The target was a RidA family protein, or possibly one domain of it, and the binder was an antibody Fv.

Target sequence: MSNNFKSISTKNAPSPAGPYSQGIITDNYVFTAGQRPQDPITGEIKKDIKDQTYQVIKNIESILKEADCSLKDVVRTTVYLSDIKYFDEMNSVYKEIFSKPFPTRTTIGVQLRGIDIEIDAIALKNNI

Starting VH and VL: VH: QVQLQESGPGLVKPSETLSLTCTVSGFTPAVVRVHWVRQAPGKGLEWLGVIDNSGRTLYNTPFTSRLTISVDTSKNQFSLKLSSVTAADTAVYYCARSVARALAHWGQGTLVTVSS VL: EIVLTQSPDFQSVTPKEKVTITCRASQSVMQFLHWYQQKPDQSPKLLIKHADELESGIPSRFSGSGSGTDFTLTINSLEAEDAATYYCQQSGRAPLTFGQGTKLEIK

Predicted complex (target, then binder):
Amino acid sequence: MSNNFKSISTKNAPSPAGPYSQGIITDNYVFTAGQRPQDPITGEIKKDIKDQTYQVIKNIESILKEADCSLKDVVRTTVYLSDIKYFDEMNSVYKEIFSKPFPTRTTIGVQLRGIDIEIDAIALKNNI
Amino acid sequence: QVQLQESGPGLVKPSETLSLTCTVSGFTPAVVRVHWVRQAPGKGLEWLGVIDNSGRTLYNTPFTSRLTISVDTSKNQFSLKLSSVTAADTAVYYCARSVARALAHWGQGTLVTVSS
Amino acid sequence: EIVLTQSPDFQSVTPKEKVTITCRASQSVMQFLHWYQQKPDQSPKLLIKHADELESGIPSRFSGSGSGTDFTLTINSLEAEDAATYYCQQSGRAPLTFGQGTKLEIK
């Protein structure tokens, strides 16, 4: 059994802003770094929480595509909000993008620097 | 753009081993999965198995004793060997690359006839 | 093994008409049901993935719906070039399986 893992690097998600990988592929799981709501092409961060939520999840999807995974393979997310008041608006976008069965999730309010949402994800690596 | 091309002998004698190669070009993802699918003349599609670029395989149940799928990552080549062939193995053989579980890219197919 | 049963097996259709092809799975495949078009002497071509997602480059007259066990491919206004055999295929559970095919011909 191999314990090797491989890093993901794609231009279709924001470049790492520090000493971390965008994603890691293991034998059974794919992990993404926490994604900020930045458009990887333009560098833009929208002000509206719904637009930020959409962009974060799109960035996660782009990382997962490198491992031949989709959002349907996500089994775990952690959602970080700059203010818990954003919960319902975040959730409305989240519900539209993810499908049943939904990933397990934790949502917390936490201090974020210049953004209102960050999400990380764990996907099950499919074998098909 | 990902492109796939099957190659190998078009005629194989009964009881011998059918051997095909799928050459994959143009792909950039960290994980590549290649499936083998066959289609007997005038018939439907039959999935044979899948391999990823790390060599992990999964075979359709009827073929587990006769089928070997392998990869040579230095050449981007995926191989199929089917032993002990009979006339029932006469088919067009396709390789196809899956994206998010869907078979998005197909080779042109190669007809293999099993005949004496 | 999950058996996919398509209906109808064959249909002769007038251009501009709406065509509906169904695929029924013997067990749930969730959203992992895909549709392919195959013209004579050609490789299958992916049309719809994950039940309802149109593949890039496929005309918008094609659409898919369903989840679990009952799935539908719809061609809203048939073009002459759509004469082909159509297959559903599941990837919810190995082994991957295909429906028996639906052949469409133009009247």

The site comprised helical residues between Glu61 and Asp73 with an intervening loop, strand residues including Lys6 and Ile25, a loop from Ser99 to Pro101, and the tail from Lys125 to Ile128. Numbering is sequential along each chain and follows no antibody scheme. Binder residues carry a VH or VL label, and unlabelled residues belong to the target. All structures and outcomes were computed predictions, with no binding measured.

In round 1, VH R33Y in CDR-H1 and VL E53Y in CDR-L2 together ranked lower than the starting design, which served as the parent until outranked. Neither Fv was placed reliably on the target, so contacts could not explain the difference.

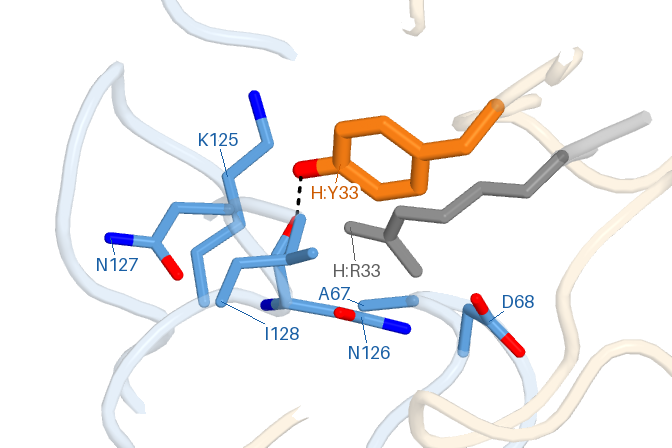
VH R33Y is shown with the old side chain in gray, the new one in orange, and target residues including Asp68, Asn126 and Ile128 in blue. Dashes in these pictures mark polar contacts in a single prediction; the text counts only contacts that most of the models share.

Round 2 tried VH R33S alone, which was predicted to be deleterious. The pose remained uncertain, but the single replacement showed that arginine was preferred here over a short, uncharged serine.

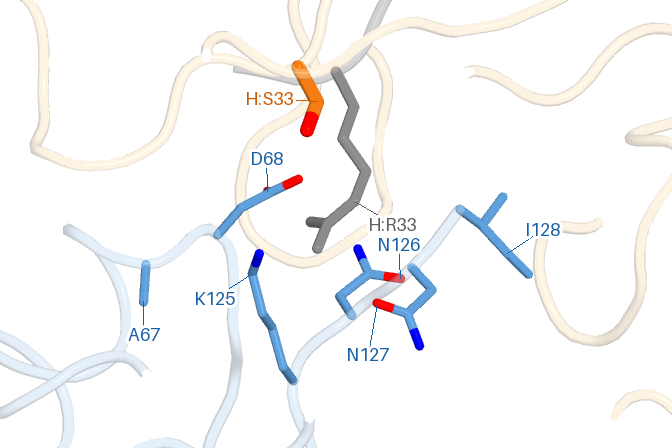
VH R33S is shown with target Ala67, Asp68 and Lys125 to Ile128.

VH R33K, in round 3, was predicted to be neutral and was not kept. Unlike the parent, this variant had a defined pose. The lysine formed a salt bridge with Asp68, lay against Asp68 and Ile128, and hydrogen-bonded to the backbone of Asn126 and Ile128. A long, positive side chain appeared to suit this grouping of a carboxylate and backbone oxygens.

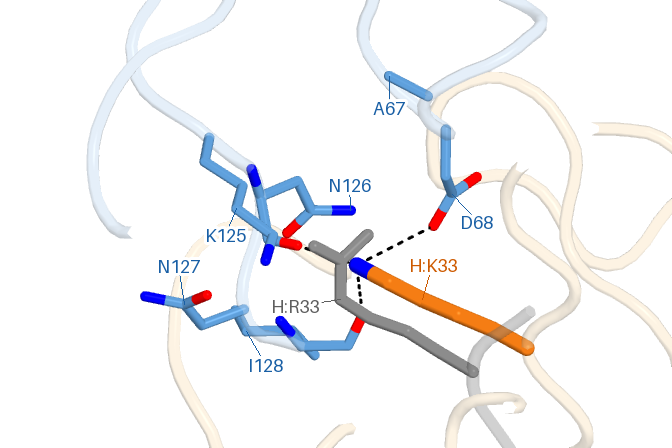
VH R33K appears beside target Asp68, Asn126 and Ile128.

Round 4 combined VH V31G, VH R33K and VL A94F, and ranked lower. No reliable pose emerged. Because the lysine alone had been neutral, the cost probably involved one or both of the other replacements.

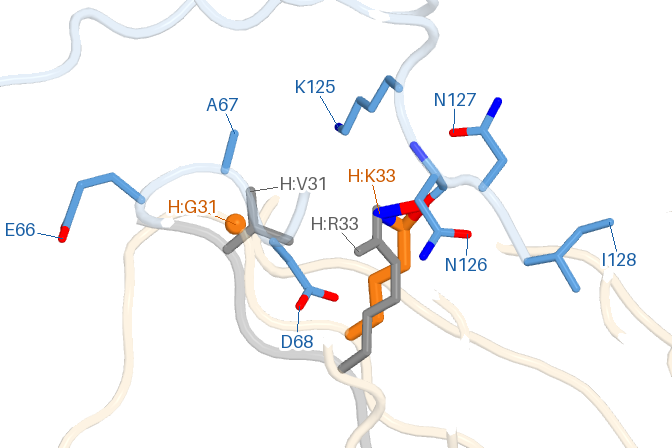
VH R33K and V31G are drawn with target Glu66 to Asp68 and Lys125 to Ile128.

Round 5 paired VH S54D with VL M30R and ranked far higher, becoming the parent. The Fv now had a defined pose. In CDR-H2, VH Asp54 formed a salt bridge with Lys6, while in CDR-L1, VL Arg30 hydrogen-bonded to the Lys72 backbone and rested against Pro101. Serine lacks the charge for the first interaction and methionine the side-chain donor for the second. An anchor on each chain may have settled the orientation, though their contributions were not separated.

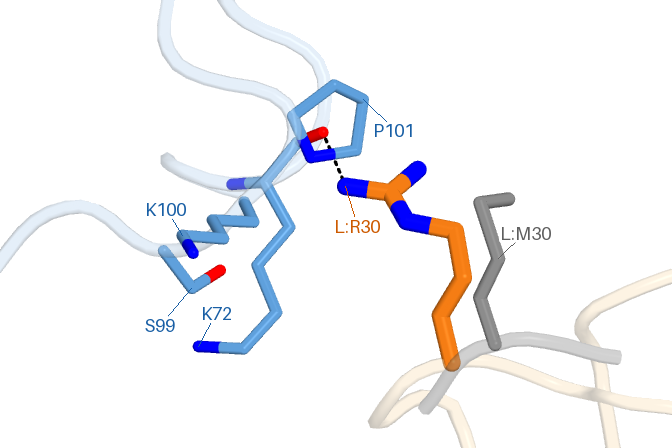
VL M30R is shown with target Lys72 and Ser99 to Pro101.

In round 6, VH A30D with VL R30E was predicted to weaken binding greatly. VH Ala30 had hydrogen-bonded to Glu66 through its backbone, whereas the aspartate put a negative charge beside that glutamate, a likely repulsion. VL Glu30 kept neither of the arginine's contacts. CDR-H3 also lost hydrogen bonds to Asp68 and its contact with Ser70.

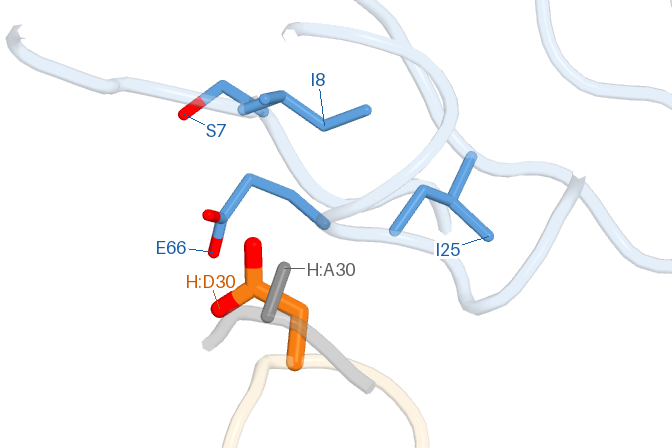
VH A30D is drawn with target Ser7, Ile8, Ile25 and Glu66.

VH V31W, H35I and R101S ranked far lower in round 7, leaving no dependable pose. In the parent, VH Val31 fitted against Ile25 and Ala67, VH His35 grazed Ile128, and VH Arg101 formed a salt bridge with Asp73. Crowding by tryptophan and loss of the charge pair were both plausible causes.

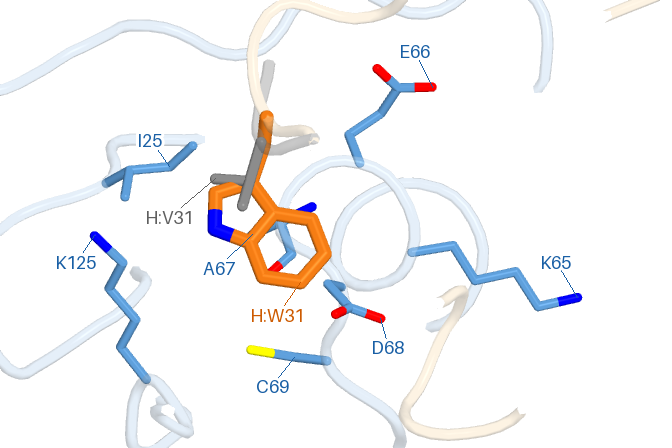
VH V31W is laid onto the parent's pose, near target Ile25, Glu66 and Ala67.

Round 8 introduced VH F27T, VH S98F and VL R93K, and ranked about level with the parent, which was retained. VH Phe98 exchanged the serine's hydrogen bond to Asp68 for packing against Asp68 and Ile128, and VH Val31 and VH Arg33 also gained packing against Asp68. The other two replacements gave up only marginal contacts with Glu66 and Ile128. The added packing may have offset the lost bond.

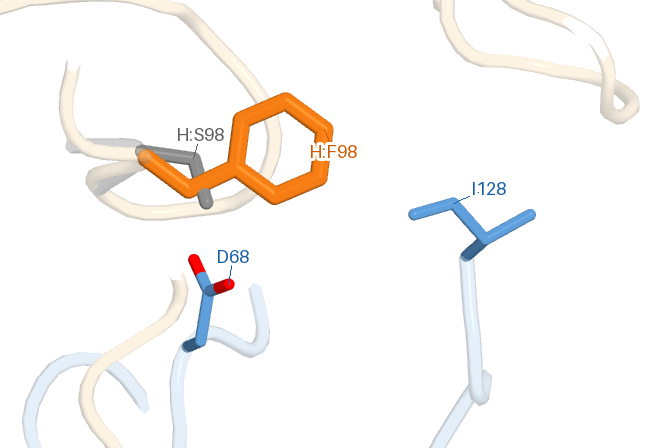
VH S98F appears with target Asp68 and Ile128.

The round 9 pair, VH S98D and A100I, was predicted to be strongly deleterious. The variant could not be placed with confidence. An aspartate would probably repel Asp68, to which VH Ser98 had hydrogen-bonded, and isoleucine may have been too large where VH Ala100 met Ser70.

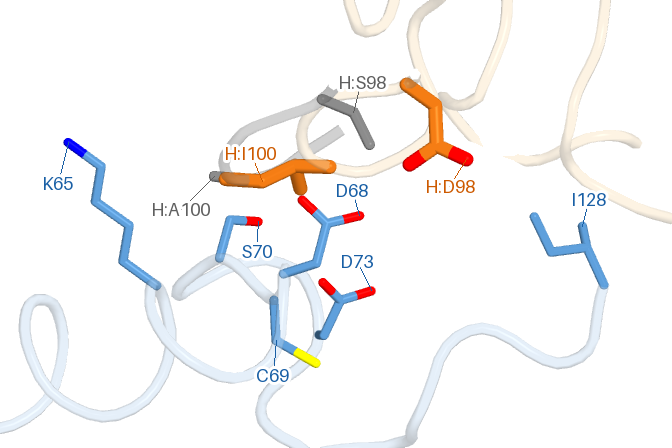
VH A100I and S98D are shown with target residues including Asp68, Ser70 and Asp73.

Round 10, with VH N53S, S98L and V99A, ranked much lower and lost the defined pose. VH Asn53 had only brushed Lys6, and VH Val99 had done the same at Lys65 and Asp68. Leucine could not supply the serine's hydrogen bond to Asp68, but neither could the phenylalanine tolerated in round 8, so the contacts did not fully explain the drop.

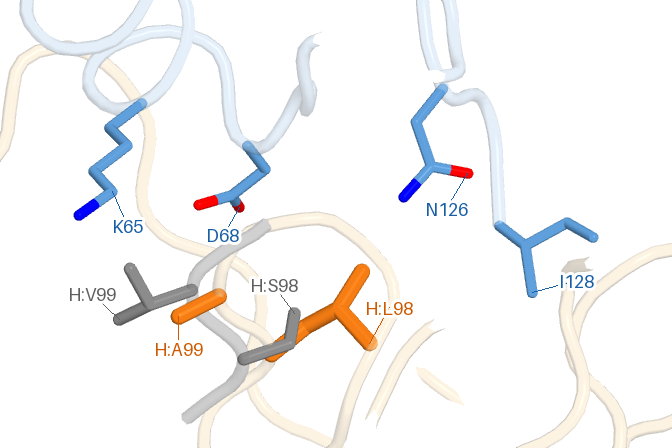
VH S98L and V99A are drawn with target Lys65, Asp68, Asn126 and Ile128.

For VH R33L, V99R and R101Q in round 11, the prediction was much weaker binding, with no settled pose. VH Arg33 had linked Asp68 to the tail through a salt bridge, hydrogen bonds to Asn126 and packing against Asn126 and Ile128. Leucine could make none of those polar contacts, and glutamine removed the charge facing Asp73. The new VH Arg99 may also have been repelled by Lys65.

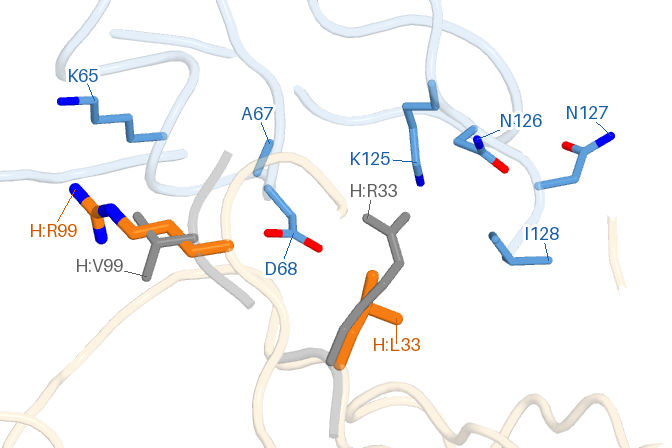
VH R33L and V99R appear with target Lys65, Asp68 and Lys125 to Ile128.

Round 12 put VH R33L together with VL R30Y and ranked far lower. The pose was again unresolved. Both arginines had donated hydrogen bonds to the target backbone, at Asn126 and Lys72 respectively, so the pair probably loosened two anchors at once.

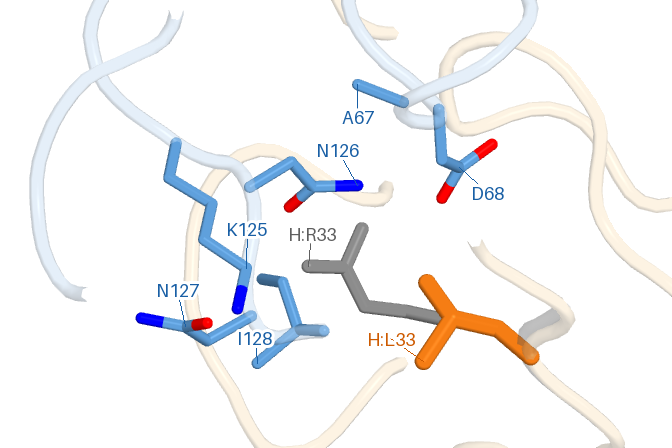
VH R33L is shown near target Asp68, Asn126 and Ile128.

VH V99Y was predicted to be neutral in round 13 and was not carried forward. Tyrosine lay against Lys65, which valine had scarcely reached, and the VH Ala30 backbone gained a hydrogen bond to Lys6. However, VH Ala100 lost its packing against Ser70 and VL Gln31 its hydrogen bond to Ser99, suggesting an even trade.

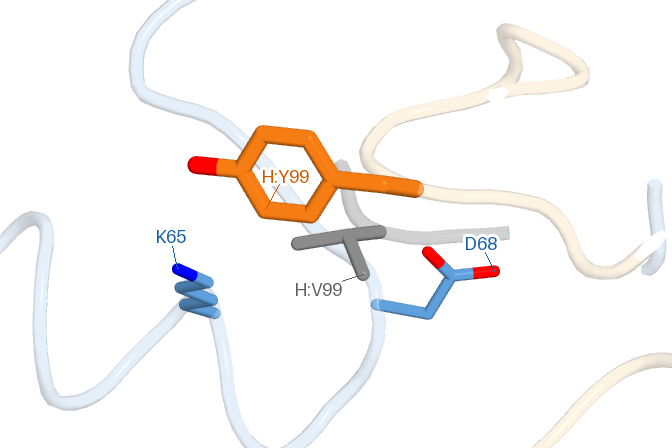
VH V99Y is drawn with target Lys65 and Asp68.

In round 14, VH R101H ranked higher and became the parent. Histidine replaced the salt bridge to Asp73 with a hydrogen bond and packing, keeping the Asn126 contact and the backbone hydrogen bond to Asp68. A close fit against Asp73 may have mattered more than a full charge. The gain came despite lost contacts with Glu66, Ile25 and Pro101 elsewhere.

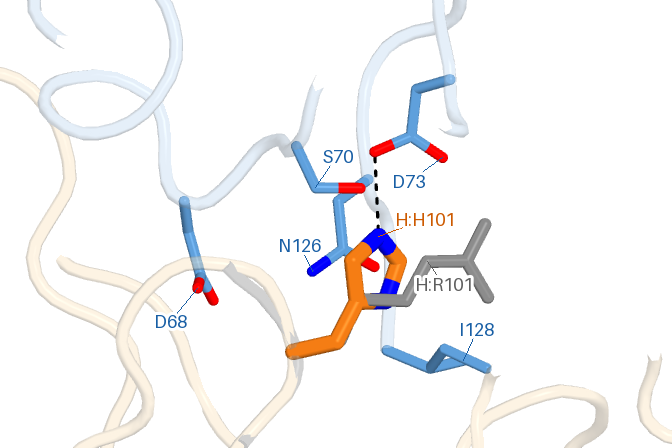
VH R101H appears with target residues including Asp68, Asp73 and Asn126.

Round 15 combined VH R56K with the reversion VH H101R and was predicted to be deleterious. In CDR-H2, the shorter lysine lost the arginine's salt bridge to Asp27 while staying near the positive Lys125. VH Arg101 regained its salt bridge to Asp73 but lacked the histidine's packing there. Hydrogen bonds to Glu66 and Asn126 returned elsewhere, and VH Arg33 came close to Lys125. Given round 14, the reversion alone could have explained the decline.

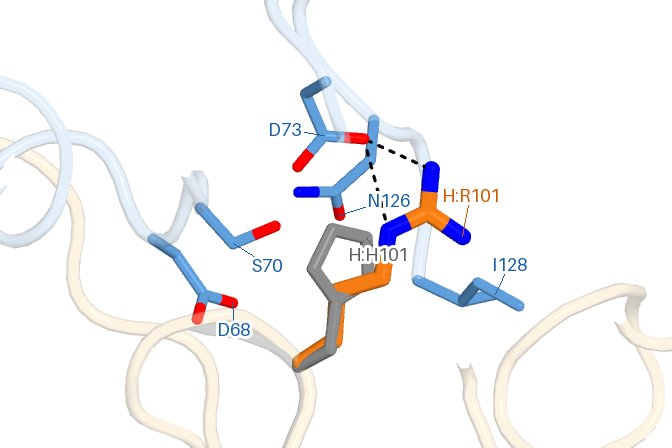
VH H101R is shown with target Asp68, Ser70, Asp73, Asn126 and Ile128.

VH H101R with VL S91M and VL L96V, in round 16, was predicted to strengthen binding and became the parent. In CDR-L3, VL Met91 packed against Ile128, which serine had only grazed, while VL Val96 stayed as peripheral as the leucine. VH Arg101 now both packed against Asp73 and formed the salt bridge, and it reached Ile128 with packing and a hydrogen bond to that residue's backbone. VL Arg30 regained Pro101, although VH Arg33 stopped packing against Asn126. Better enclosure of the hydrophobic Ile128 was a plausible reason for the gain, but no single replacement could be credited.

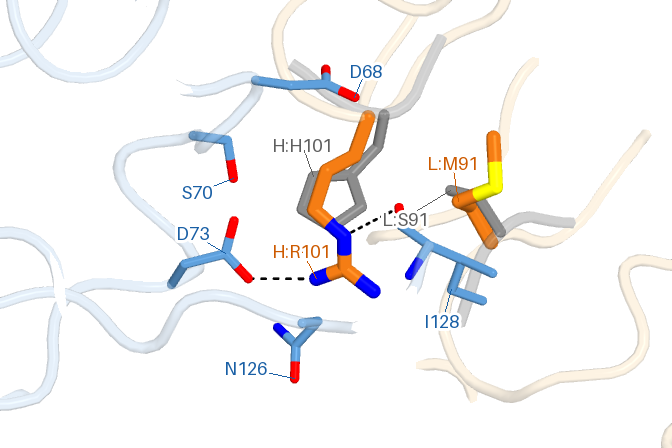
VH H101R and VL S91M are drawn with target residues including Asp73, Asn126 and Ile128.

Round 17 introduced VL R30S, E53D and R93Y, and ranked lower. VL Ser30 lost the arginine's hold on Lys72 and Pro101 and merely brushed Lys100. VL Asp53 remained near the like-charged Glu61, and VL Tyr93 touched Ile128 as lightly as before. Elsewhere, VH Arg33 gained a hydrogen bond to Asn126 and VL Lys49 was no longer close to Lys65. Loss of the CDR-L1 anchor seemed the likeliest cost.

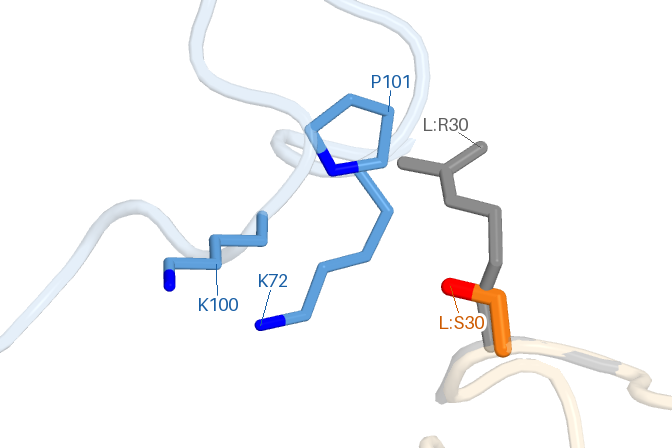
VL R30S appears with target Lys72, Lys100 and Pro101.

The best design overall was the round 16 variant, which ranked far higher than the start and had a confidently predicted interface. It carried VH S54D and VL M30R, S91M and L96V, with VH Arg101 restored.

Its sequences were: VH: QVQLQESGPGLVKPSETLSLTCTVSGFTPAVVRVHWVRQAPGKGLEWLGVIDNDGRTLYNTPFTSRLTISVDTSKNQFSLKLSSVTAADTAVYYCARSVARALAHWGQGTLVTVSS VL: EIVLTQSPDFQSVTPKEKVTITCRASQSVRQFLHWYQQKPDQSPKLLIKHADELESGIPSRFSGSGSGTDFTLTINSLEAEDAATYYCQQMGRAPVTFGQGTKLEIK

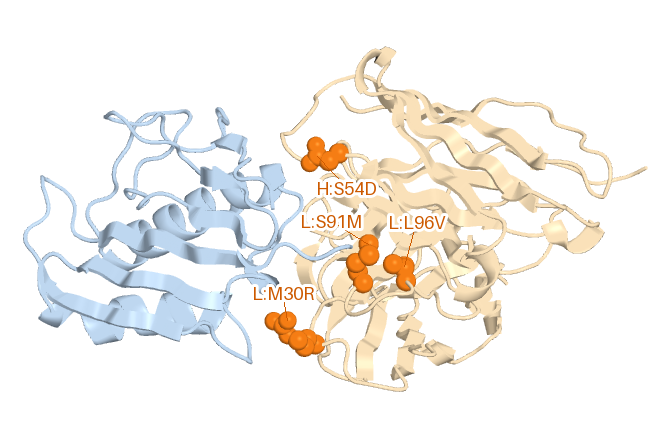
The whole complex is shown with the target in pale blue, the binder in pale orange, and side chains that differ from the start as orange spheres.

The predictions favored a binder that surrounded Asp68, Asp73 and the target's tail. VH position 33 called for a long, positive side chain to link Asp68 with the tail backbone. VH position 101 did best when it both bonded to and packed against Asp73, as histidine did, or arginine alongside VL Met91 and VL Val96. That methionine gave Ile128 a hydrophobic partner. Around this core, the favored design paired VH Asp54 with Lys6 and VH Arg56 with Asp27, extended VL Arg30 to the Lys72 backbone and Pro101, and set VL Gln31, Phe32 and His50 against Lys72.

The predictions also favored keeping compact residues at VH positions 30, 31 and 100, where the binder's backbone made hydrogen bonds. Aromatic residues at VH positions 98 and 99 were tolerated without gain. The changes to avoid, inferred mostly from combined replacements, were acidic side chains beside Glu66 or Asp68, added bulk at VH positions 31 and 100, and loss of the long, positive side chain at VH position 33 or VL position 30.